Researcher: The site on this Helicobacter DUF3343 domain-containing protein mixes charged side chains with greasy ones across helices and loops. How does a nanobody satisfy both without burying unpaired polar groups?

The target: MIKGYVLVFTTSSAFESEAILKDLGITIKLVPTPREFSSDCGISVYFEASKEEFDIIPNALNSAKIEYEIKKI

The starting nanobody: QVQLQESGGGLVQAGGSLRLSCAGSGRTSSIIRIAWFRQAPGKEREFVSSIQFAGDPLVYRDSVKGRFTIARDNAANAVYLQMNSLKPEDTAVYYCAAKLPGKTGLYWGQGTQVTVSS

Structure prediction before any mutation:
């Protein structure tokens, strides 16, 4: 089980990332960005995924041309 | 439960083509996404492509874009991966996997070997 955050640079990217991951059936929640992470946006997408399902996340976000950073916890 | 069976693998020369099939049985009506993964010897399993059954676009790994096409045939209850312009780097066991709603993780097929000779 991999848990982490998709960090983005705009509010619209946060909502778009949420929609993309939700449609893929990945367990997610839109949350305030944790203080230990640098981000230009105060909202991030928290996710929980298996190791293999995690690999889909960057591929899906790249296909949507979203600028992001992933932080695993 | 959901059971998946891959077929269509084999030996092909570089530049050649193969079409993989993923056939589902069991409780397949709940599947929301089928994805293809591959695993080369000594490497971790990696994402190749996925198709969402409702609404969303196809997703491809960058290294296969323009060469691989994923498609669904509702009449055959199957998902296909058309692999063109194959390279030796594409050699791997290819797995299909199903995502069901409310489940973390995927339901896996048994895999089909694809070998691309130079």
């Amino acid at each position: 089980m991999i848990k982490g955050y998709v960090l983005v640079f705009t509010t619209s990217s946060a909502f778009e990332s949420e929609a993309i991951l939700k449609d893929l059936g990945i367990t997610i929640k839109l949350v305030p960005t944790p203080r230990e992470f640098s981000s230009d946006c105060g909202i991030s997408v928290y996710f929980e995924a298996s190791k293999e399902e995690f690999d889909i996340i960057p591929n899906a976000l790249n296909s949507a041309k979203i600028e992001y950073e992933i932080k695993k916890i | 439960q959901v059971q998946l069976q891959e077929s269509g693998g084999g030996l092909v020369q570089a530049g050649g083509s193969l079409r993989l099939s993923c056939a589902g049985s069991g409780r397949t009506s709940s599947i929301i996404r089928i994805a293809w993964f591959r695993q080369a010897p000594g490497k971790e399993r990696e994402f190749v492509s996925s198709i969402q059954f409702a609404g969303d676009p196809l997703v491809y790994r960058d290294s296969v874009k323009g060469r691989f096409t994923i498609a669904r045939d509702n009449a055959a209850n199957a998902v296909y991966l058309q692999m063109n312009s194959l390279k030796p780097e594409d050699t791997a066991v290819y797995y299909c996997a199903a995502k069901l709603p409310g489940k973390t993780g995927l339901y896996w097929g048994q895999g089909t070997q694809v070998t691309v000779s130079s």

Modeller: The structures and binding effects here all come from evaluating computer-built interfaces, not from measurement. Numbering runs sequentially along each chain rather than by an antibody scheme. Each step mutates the parent, the best design so far. The starting nanobody has no reliable pose on the target.

Researcher: Does R33K+L106I, in the binder's CDR1 and CDR3, reduce its affinity?

Modeller: Yes, predicted affinity decreases. Lysine keeps the positive charge and isoleucine keeps the hydrocarbon. Neither design docks convincingly, so contacts cannot explain the drop. The parent stays.

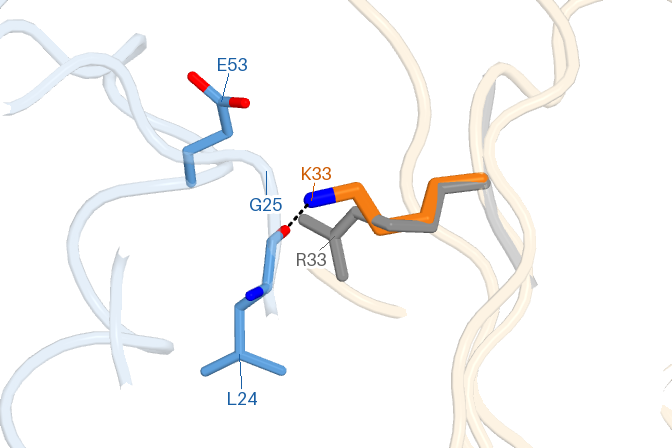
R33K near target L24, G25 and E53, the old binder laid onto the new pose, with the old side chain gray, the new one orange and target residues blue. Each close-up shows one of several predicted models, with close polar atoms joined by dashes; the text goes by what most predictions agree on, which may be fewer bonds.

Researcher: Can the K99Y variant, changed in CDR3, out-bind the parent?

Modeller: No, it falls short in the prediction. An aromatic ring replaces a flexible, charged chain, but there is still no trustworthy pose to interpret. K99 stays.

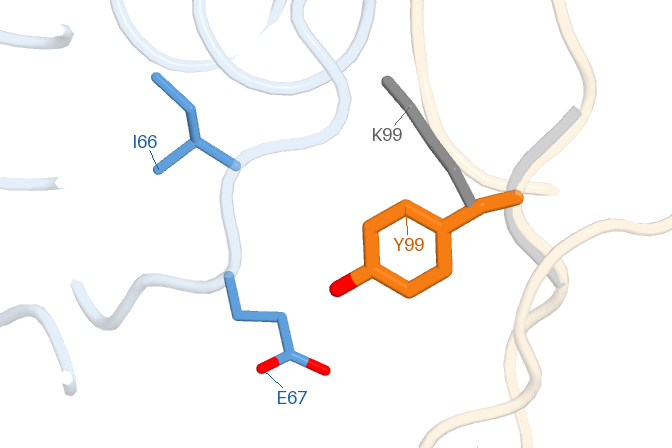
K99Y near target I66 and E67, the old binder laid onto the new pose.

Researcher: Does R33T disrupt association with the target?

Modeller: No, predicted association is strongly promoted, and this becomes the parent. A well-defined pose appears, with binder T33 hydrogen-bonding to the backbone of target L24. A shorter, uncharged side chain plausibly lets CDR1 approach the helix end while still offering it a polar partner.

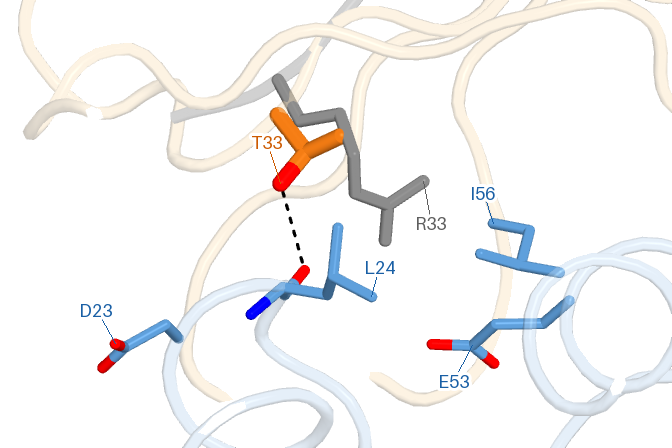
R33T with target D23, L24, E53 and I56.

Researcher: Is L106I, now on its own, harmful or helpful?

Modeller: Very harmful, the model suggests. Binder L106 rests against target E53, whereas with isoleucine the pose becomes uncertain. The two are isomers, so shape is the likely issue: branching next to the backbone may not suit this stretch of CDR3. Leucine stays.

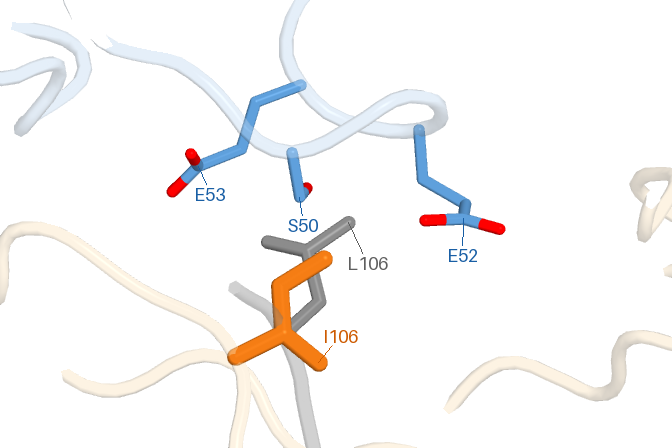
L106I with target S50, E52 and E53.

Researcher: After I32M+G105P, does binding go down?

Modeller: Yes, computed binding drops steeply, so neither is kept. In the parent, CDR1's I32 lies against target L24 and G25, and CDR3's G105 makes a backbone hydrogen bond to target E53. The variant has no dependable pose. Proline restricts the backbone and lacks an amide hydrogen, which could matter, though the longer methionine may also contribute.

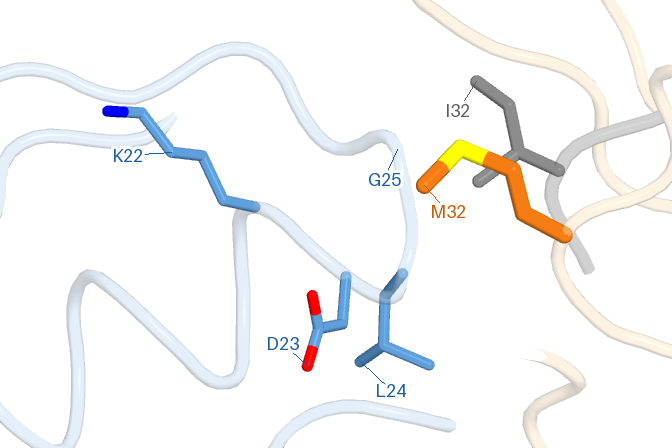
I32M with target K22, D23, L24 and G25.

Researcher: Does Q52R+G105K impair binding?

Modeller: Yes, predicted binding is badly impaired, and the parent stands. Binder Q52, in CDR2, sits against target D23 and L24, while G105 bonds to target E53. Positive charges might seem to suit those acids, yet no clear pose survives. Bulk may outweigh attraction at either position.

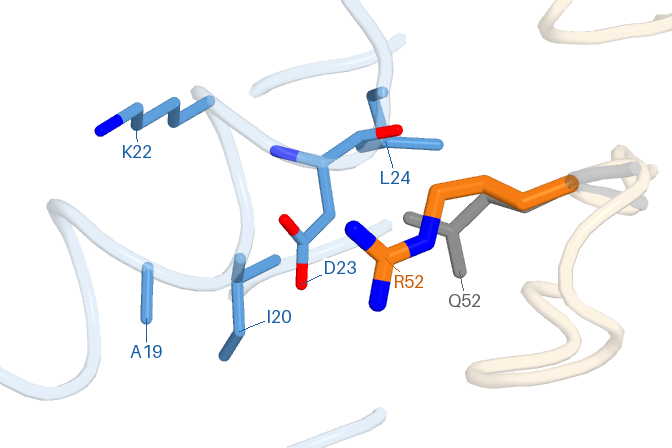
Q52R near target A19, I20, K22, D23 and L24, the variant laid onto the earlier pose.

Researcher: Does Q52E reduce affinity?

Modeller: Yes, expected affinity falls sharply and the pose is no longer reliable. Glutamate has nearly glutamine's shape, so charge is the probable cause: it would put a carboxylate beside acidic D23 and greasy L24 on the target. Q52 remains.

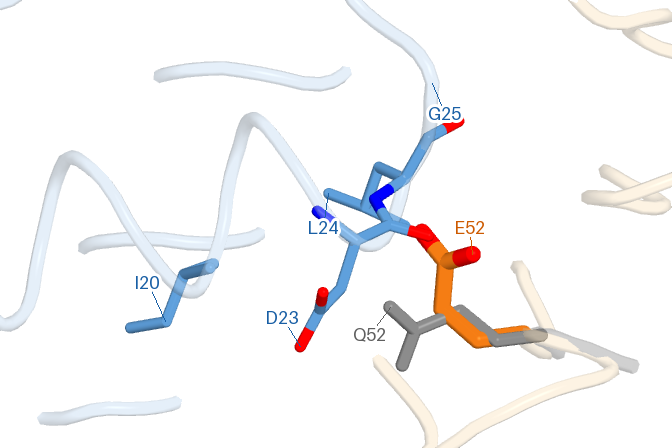
Q52E near target I20, D23, L24 and G25, the variant laid onto the earlier pose.

Researcher: Can T33V+V59A out-bind the parent?

Modeller: No, it is predicted to fall far short and is dropped. Binder V33 touches target L24 but has no hydroxyl for the hydrogen bond. In CDR2, V59 covers target N59 and A60, while alanine reaches only N59. Binder K99 gains a bond to the target's G25 backbone, but framework F37 loses target I56, and F47 loses its packing and backbone bond with target D55. The effects evidently spread beyond the mutated positions.

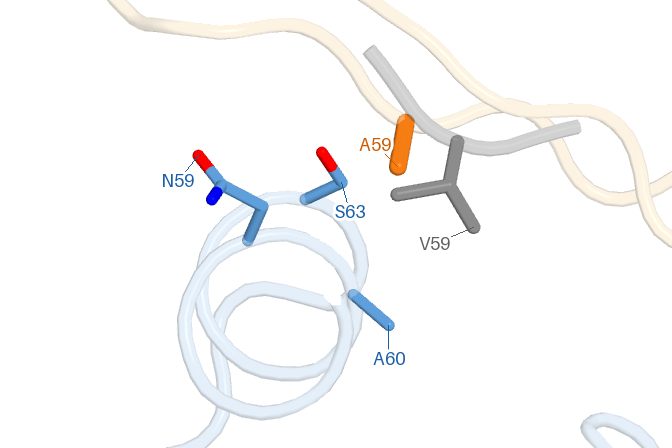
V59A with target N59, A60 and S63.

Researcher: Does T33V+T104A disrupt association?

Modeller: Yes, modelled association weakens, so the parent holds. Valine again trades the hydrogen bond for packing on target L24. CDR3's T104 nestles against target M1, A49 and S50, whereas alanine makes no lasting contact. Binder I32 also loses target G25, and K99 stops packing against target E53. Either mutation could be responsible.

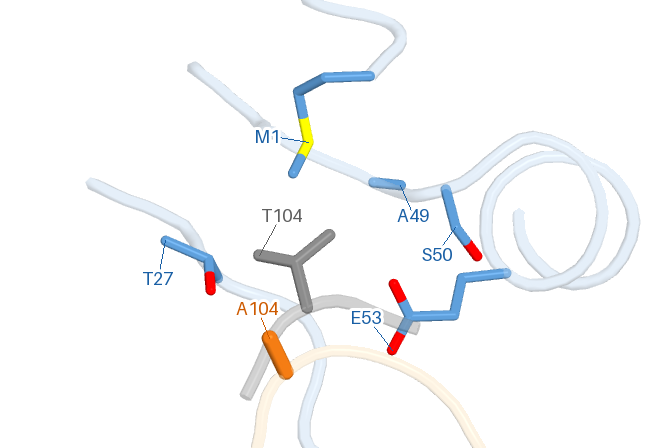
T104A with target M1, T27, A49, S50 and E53.

Researcher: Is T33H harmful or helpful?

Modeller: Neither, by the prediction. Histidine preserves the hydrogen bond to the target's L24 backbone and also leans on that residue. This suggests that the bond matters more than small size alone. With no clear gain, T33 stays.

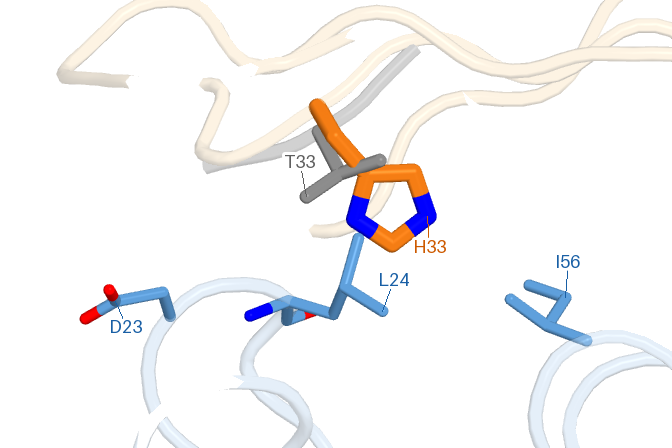
T33H with target D23, L24 and I56.

Researcher: Does binding go down with V59N+K99V?

Modeller: Yes, predicted binding goes down a long way, with no credible pose, and both are discarded. Binder K99 lies along target G25 and E53 and forms a salt bridge with E53, which valine cannot do. Asparagine meanwhile puts a polar amide where binder V59 meets target N59 and A60. Their shares cannot be separated.

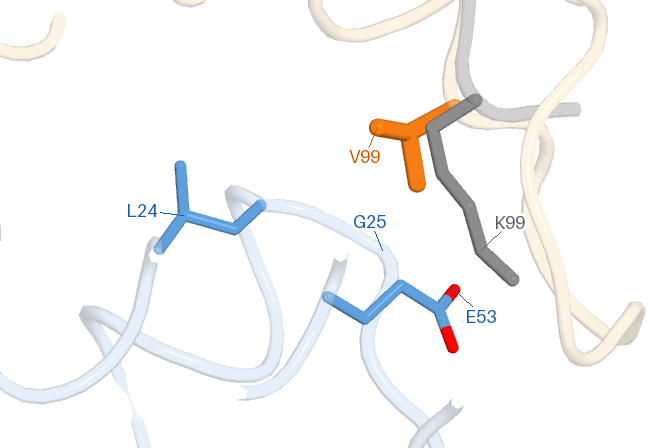
K99V with target L24, G25 and E53.

Researcher: Does T104I+G105L impair binding?

Modeller: Yes, severely in the model, so the parent is unchanged. T104's contacts with target M1, A49 and S50 and G105's bond to target E53 give way to an uncertain pose. Two adjacent, larger side chains may crowd the loop, but this pair cannot tell us about either alone.

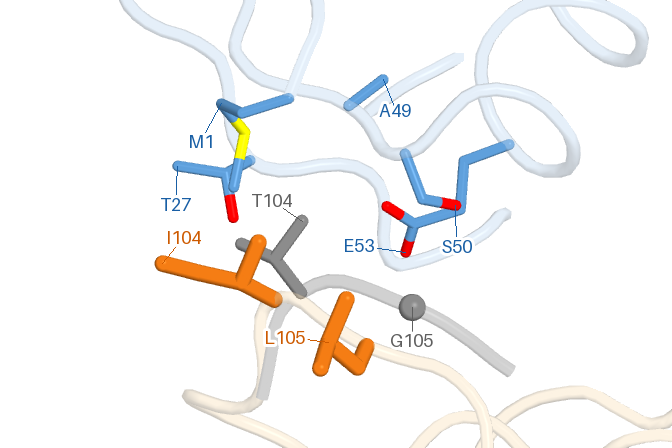
T104I+G105L with target M1, T27, A49, S50 and E53.

Researcher: Does Q52Y reduce affinity?

Modeller: Yes, computed affinity decreases. Glutamine contacts both D23 and L24 on the target, but tyrosine keeps only D23. The rigid ring may be too large to settle against the leucine. It is not carried forward.

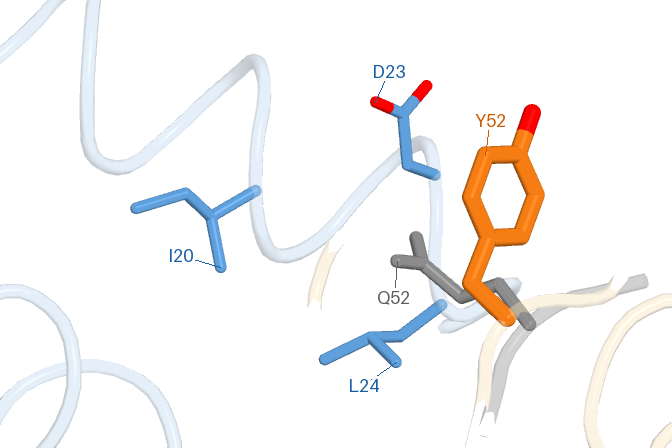
Q52Y with target I20, D23 and L24.

Researcher: Can K99R out-bind the parent?

Modeller: No, the prediction puts it far behind, without a settled pose. Arginine retains the charge that lysine uses to pair with target E53, so charge alone seems insufficient. Its broad guanidinium group may not fit where lysine passes target G25. K99 is retained.

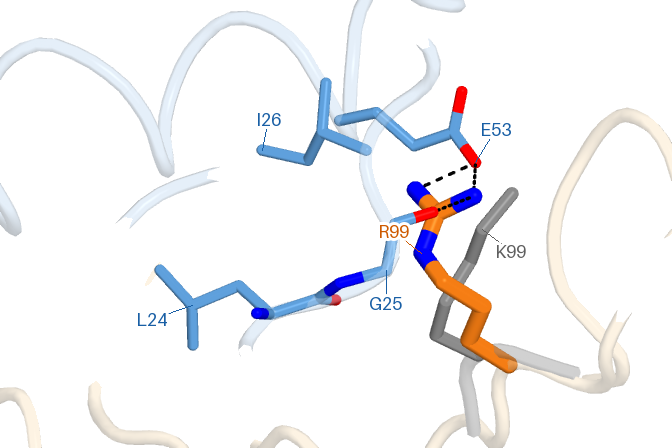
K99R with target L24, G25, I26 and E53.

Researcher: Does G105H disrupt association?

Modeller: Yes, predicted association is heavily disrupted. The backbone bond to target E53 disappears, and histidine only grazes target E52. New hydrogen bonds link binder K99, T104 and L106 to target G25, S50 and E52, respectively. However, framework F37 loses target E52 and I56, and framework E44 loses its salt bridge with target K51. A side chain here appears to shift the binder at the framework's expense, so glycine stays.

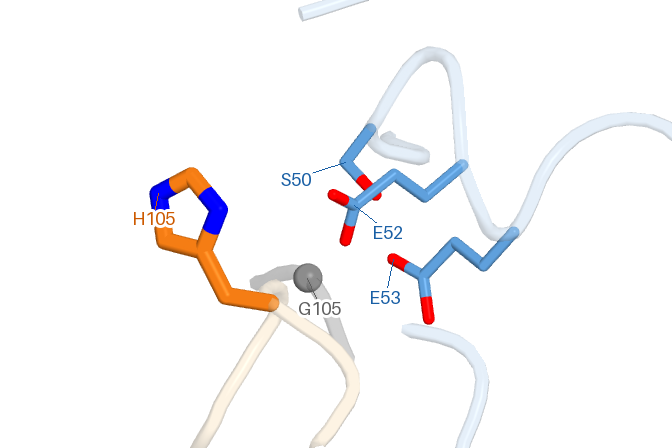
G105H with target S50, E52 and E53.

Researcher: Is Q52V+P57R, both in CDR2, harmful or helpful?

Modeller: Very helpful, according to the model, and it becomes the parent. Valine keeps the contacts with target D23 and L24, using a compact, nonpolar side chain that should suit the leucine. Binder P57 has no persistent contact, whereas arginine lies against target I20 and forms a salt bridge with D23. Either could drive the gain.

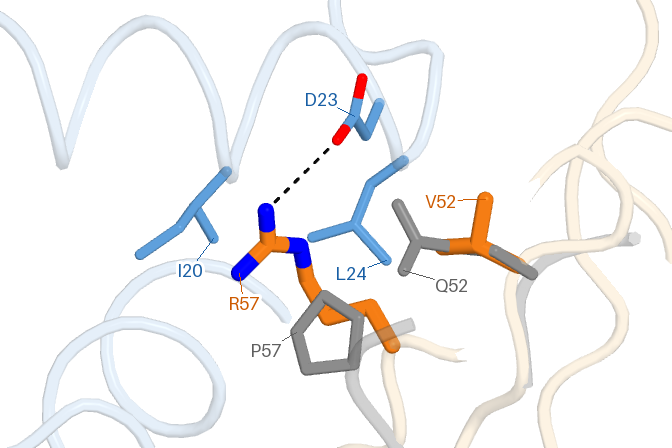
Q52V+P57R with target I20, D23 and L24.

Researcher: After I32V+T104I, does binding go down?

Modeller: No, predicted binding goes up, making this the parent. Binder I104 keeps target M1, A49 and S50 and adds E48, plausibly filling that patch better. Binder I32 packs against target G25, while valine only brushes D23, L24 and G25. R57's salt bridge with target D23 is lost. Neither mutation is isolated, but I104 is tolerated here, which casts suspicion on G105L in the earlier pair.

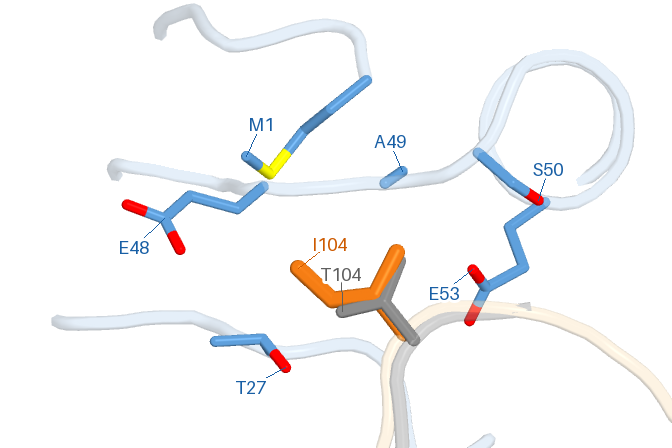
T104I with target M1, T27, E48, A49, S50 and E53.

Researcher: Does R57G impair binding?

Modeller: No, modelled binding is about the same, although glycine gives up arginine's contact with target I20. That contact seems dispensable. This hints that V52 matters more in the earlier gain, but R57's salt bridge is already absent from this parent, so its worth is untested. R57 stays.

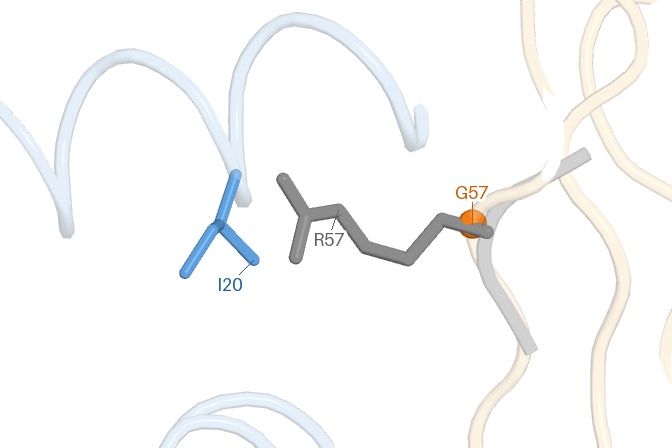
R57G with target I20.

Researcher: Does T33L+K99Y reduce affinity?

Modeller: Yes, expected affinity drops greatly, and no convincing pose remains. Leucine cannot make T33's hydrogen bond to target L24, and tyrosine cannot make K99's salt bridge with target E53. Either loss might suffice, and both mutations are rejected.

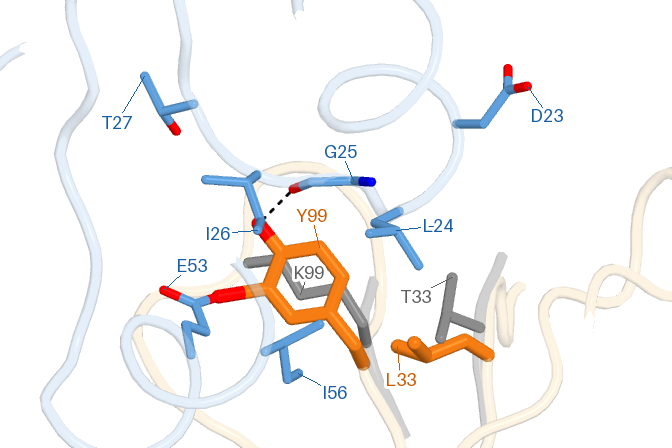
T33L+K99Y with target D23, L24, G25, I26, T27, E53 and I56.

Researcher: Which design is best overall?

Modeller: The one carrying I32V+R33T+Q52V+P57R+T104I. It has a well-defined modelled interface and is predicted to bind far better than the start.

Its sequence: QVQLQESGGGLVQAGGSLRLSCAGSGRTSSIVTIAWFRQAPGKEREFVSSIVFAGDRLVYRDSVKGRFTIARDNAANAVYLQMNSLKPEDTAVYYCAAKLPGKIGLYWGQGTQVTVSS

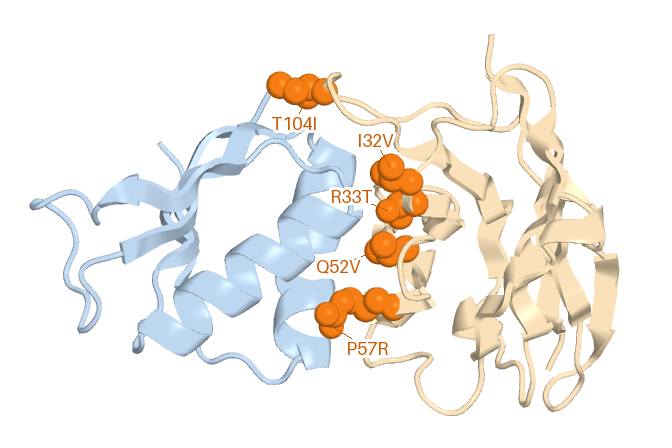
The final complex, target pale blue and binder pale orange, with side chains that differ from the start as orange spheres.

Researcher: So what does this target want from a binder?

Modeller: Around target D23 and L24, the predictions favor an uncharged hydrogen-bonding residue at binder position 33, threonine or histidine, and compact valine at 52. In CDR3, they favor lysine at 99, glycine at 105 and leucine at 106, all engaging target E53, with isoleucine at 104 covering target M1 and E48 to S50.

The favored pose also uses binder V59 against target N59 and A60, and a broad framework face: F37, F47 and W108 against the target helix from E52 to N59, and E44 paired with target K51. Position 57 appears permissive.

The predictions argue against long positive or purely greasy side chains at 33, charge or a large ring at 52, and any of the tested replacements at 99, 105 and 106, though some of that evidence comes only from paired mutations. Even lysine to arginine and leucine to isoleucine fare poorly, so matching the target's chemistry seems to help only when the shape also fits.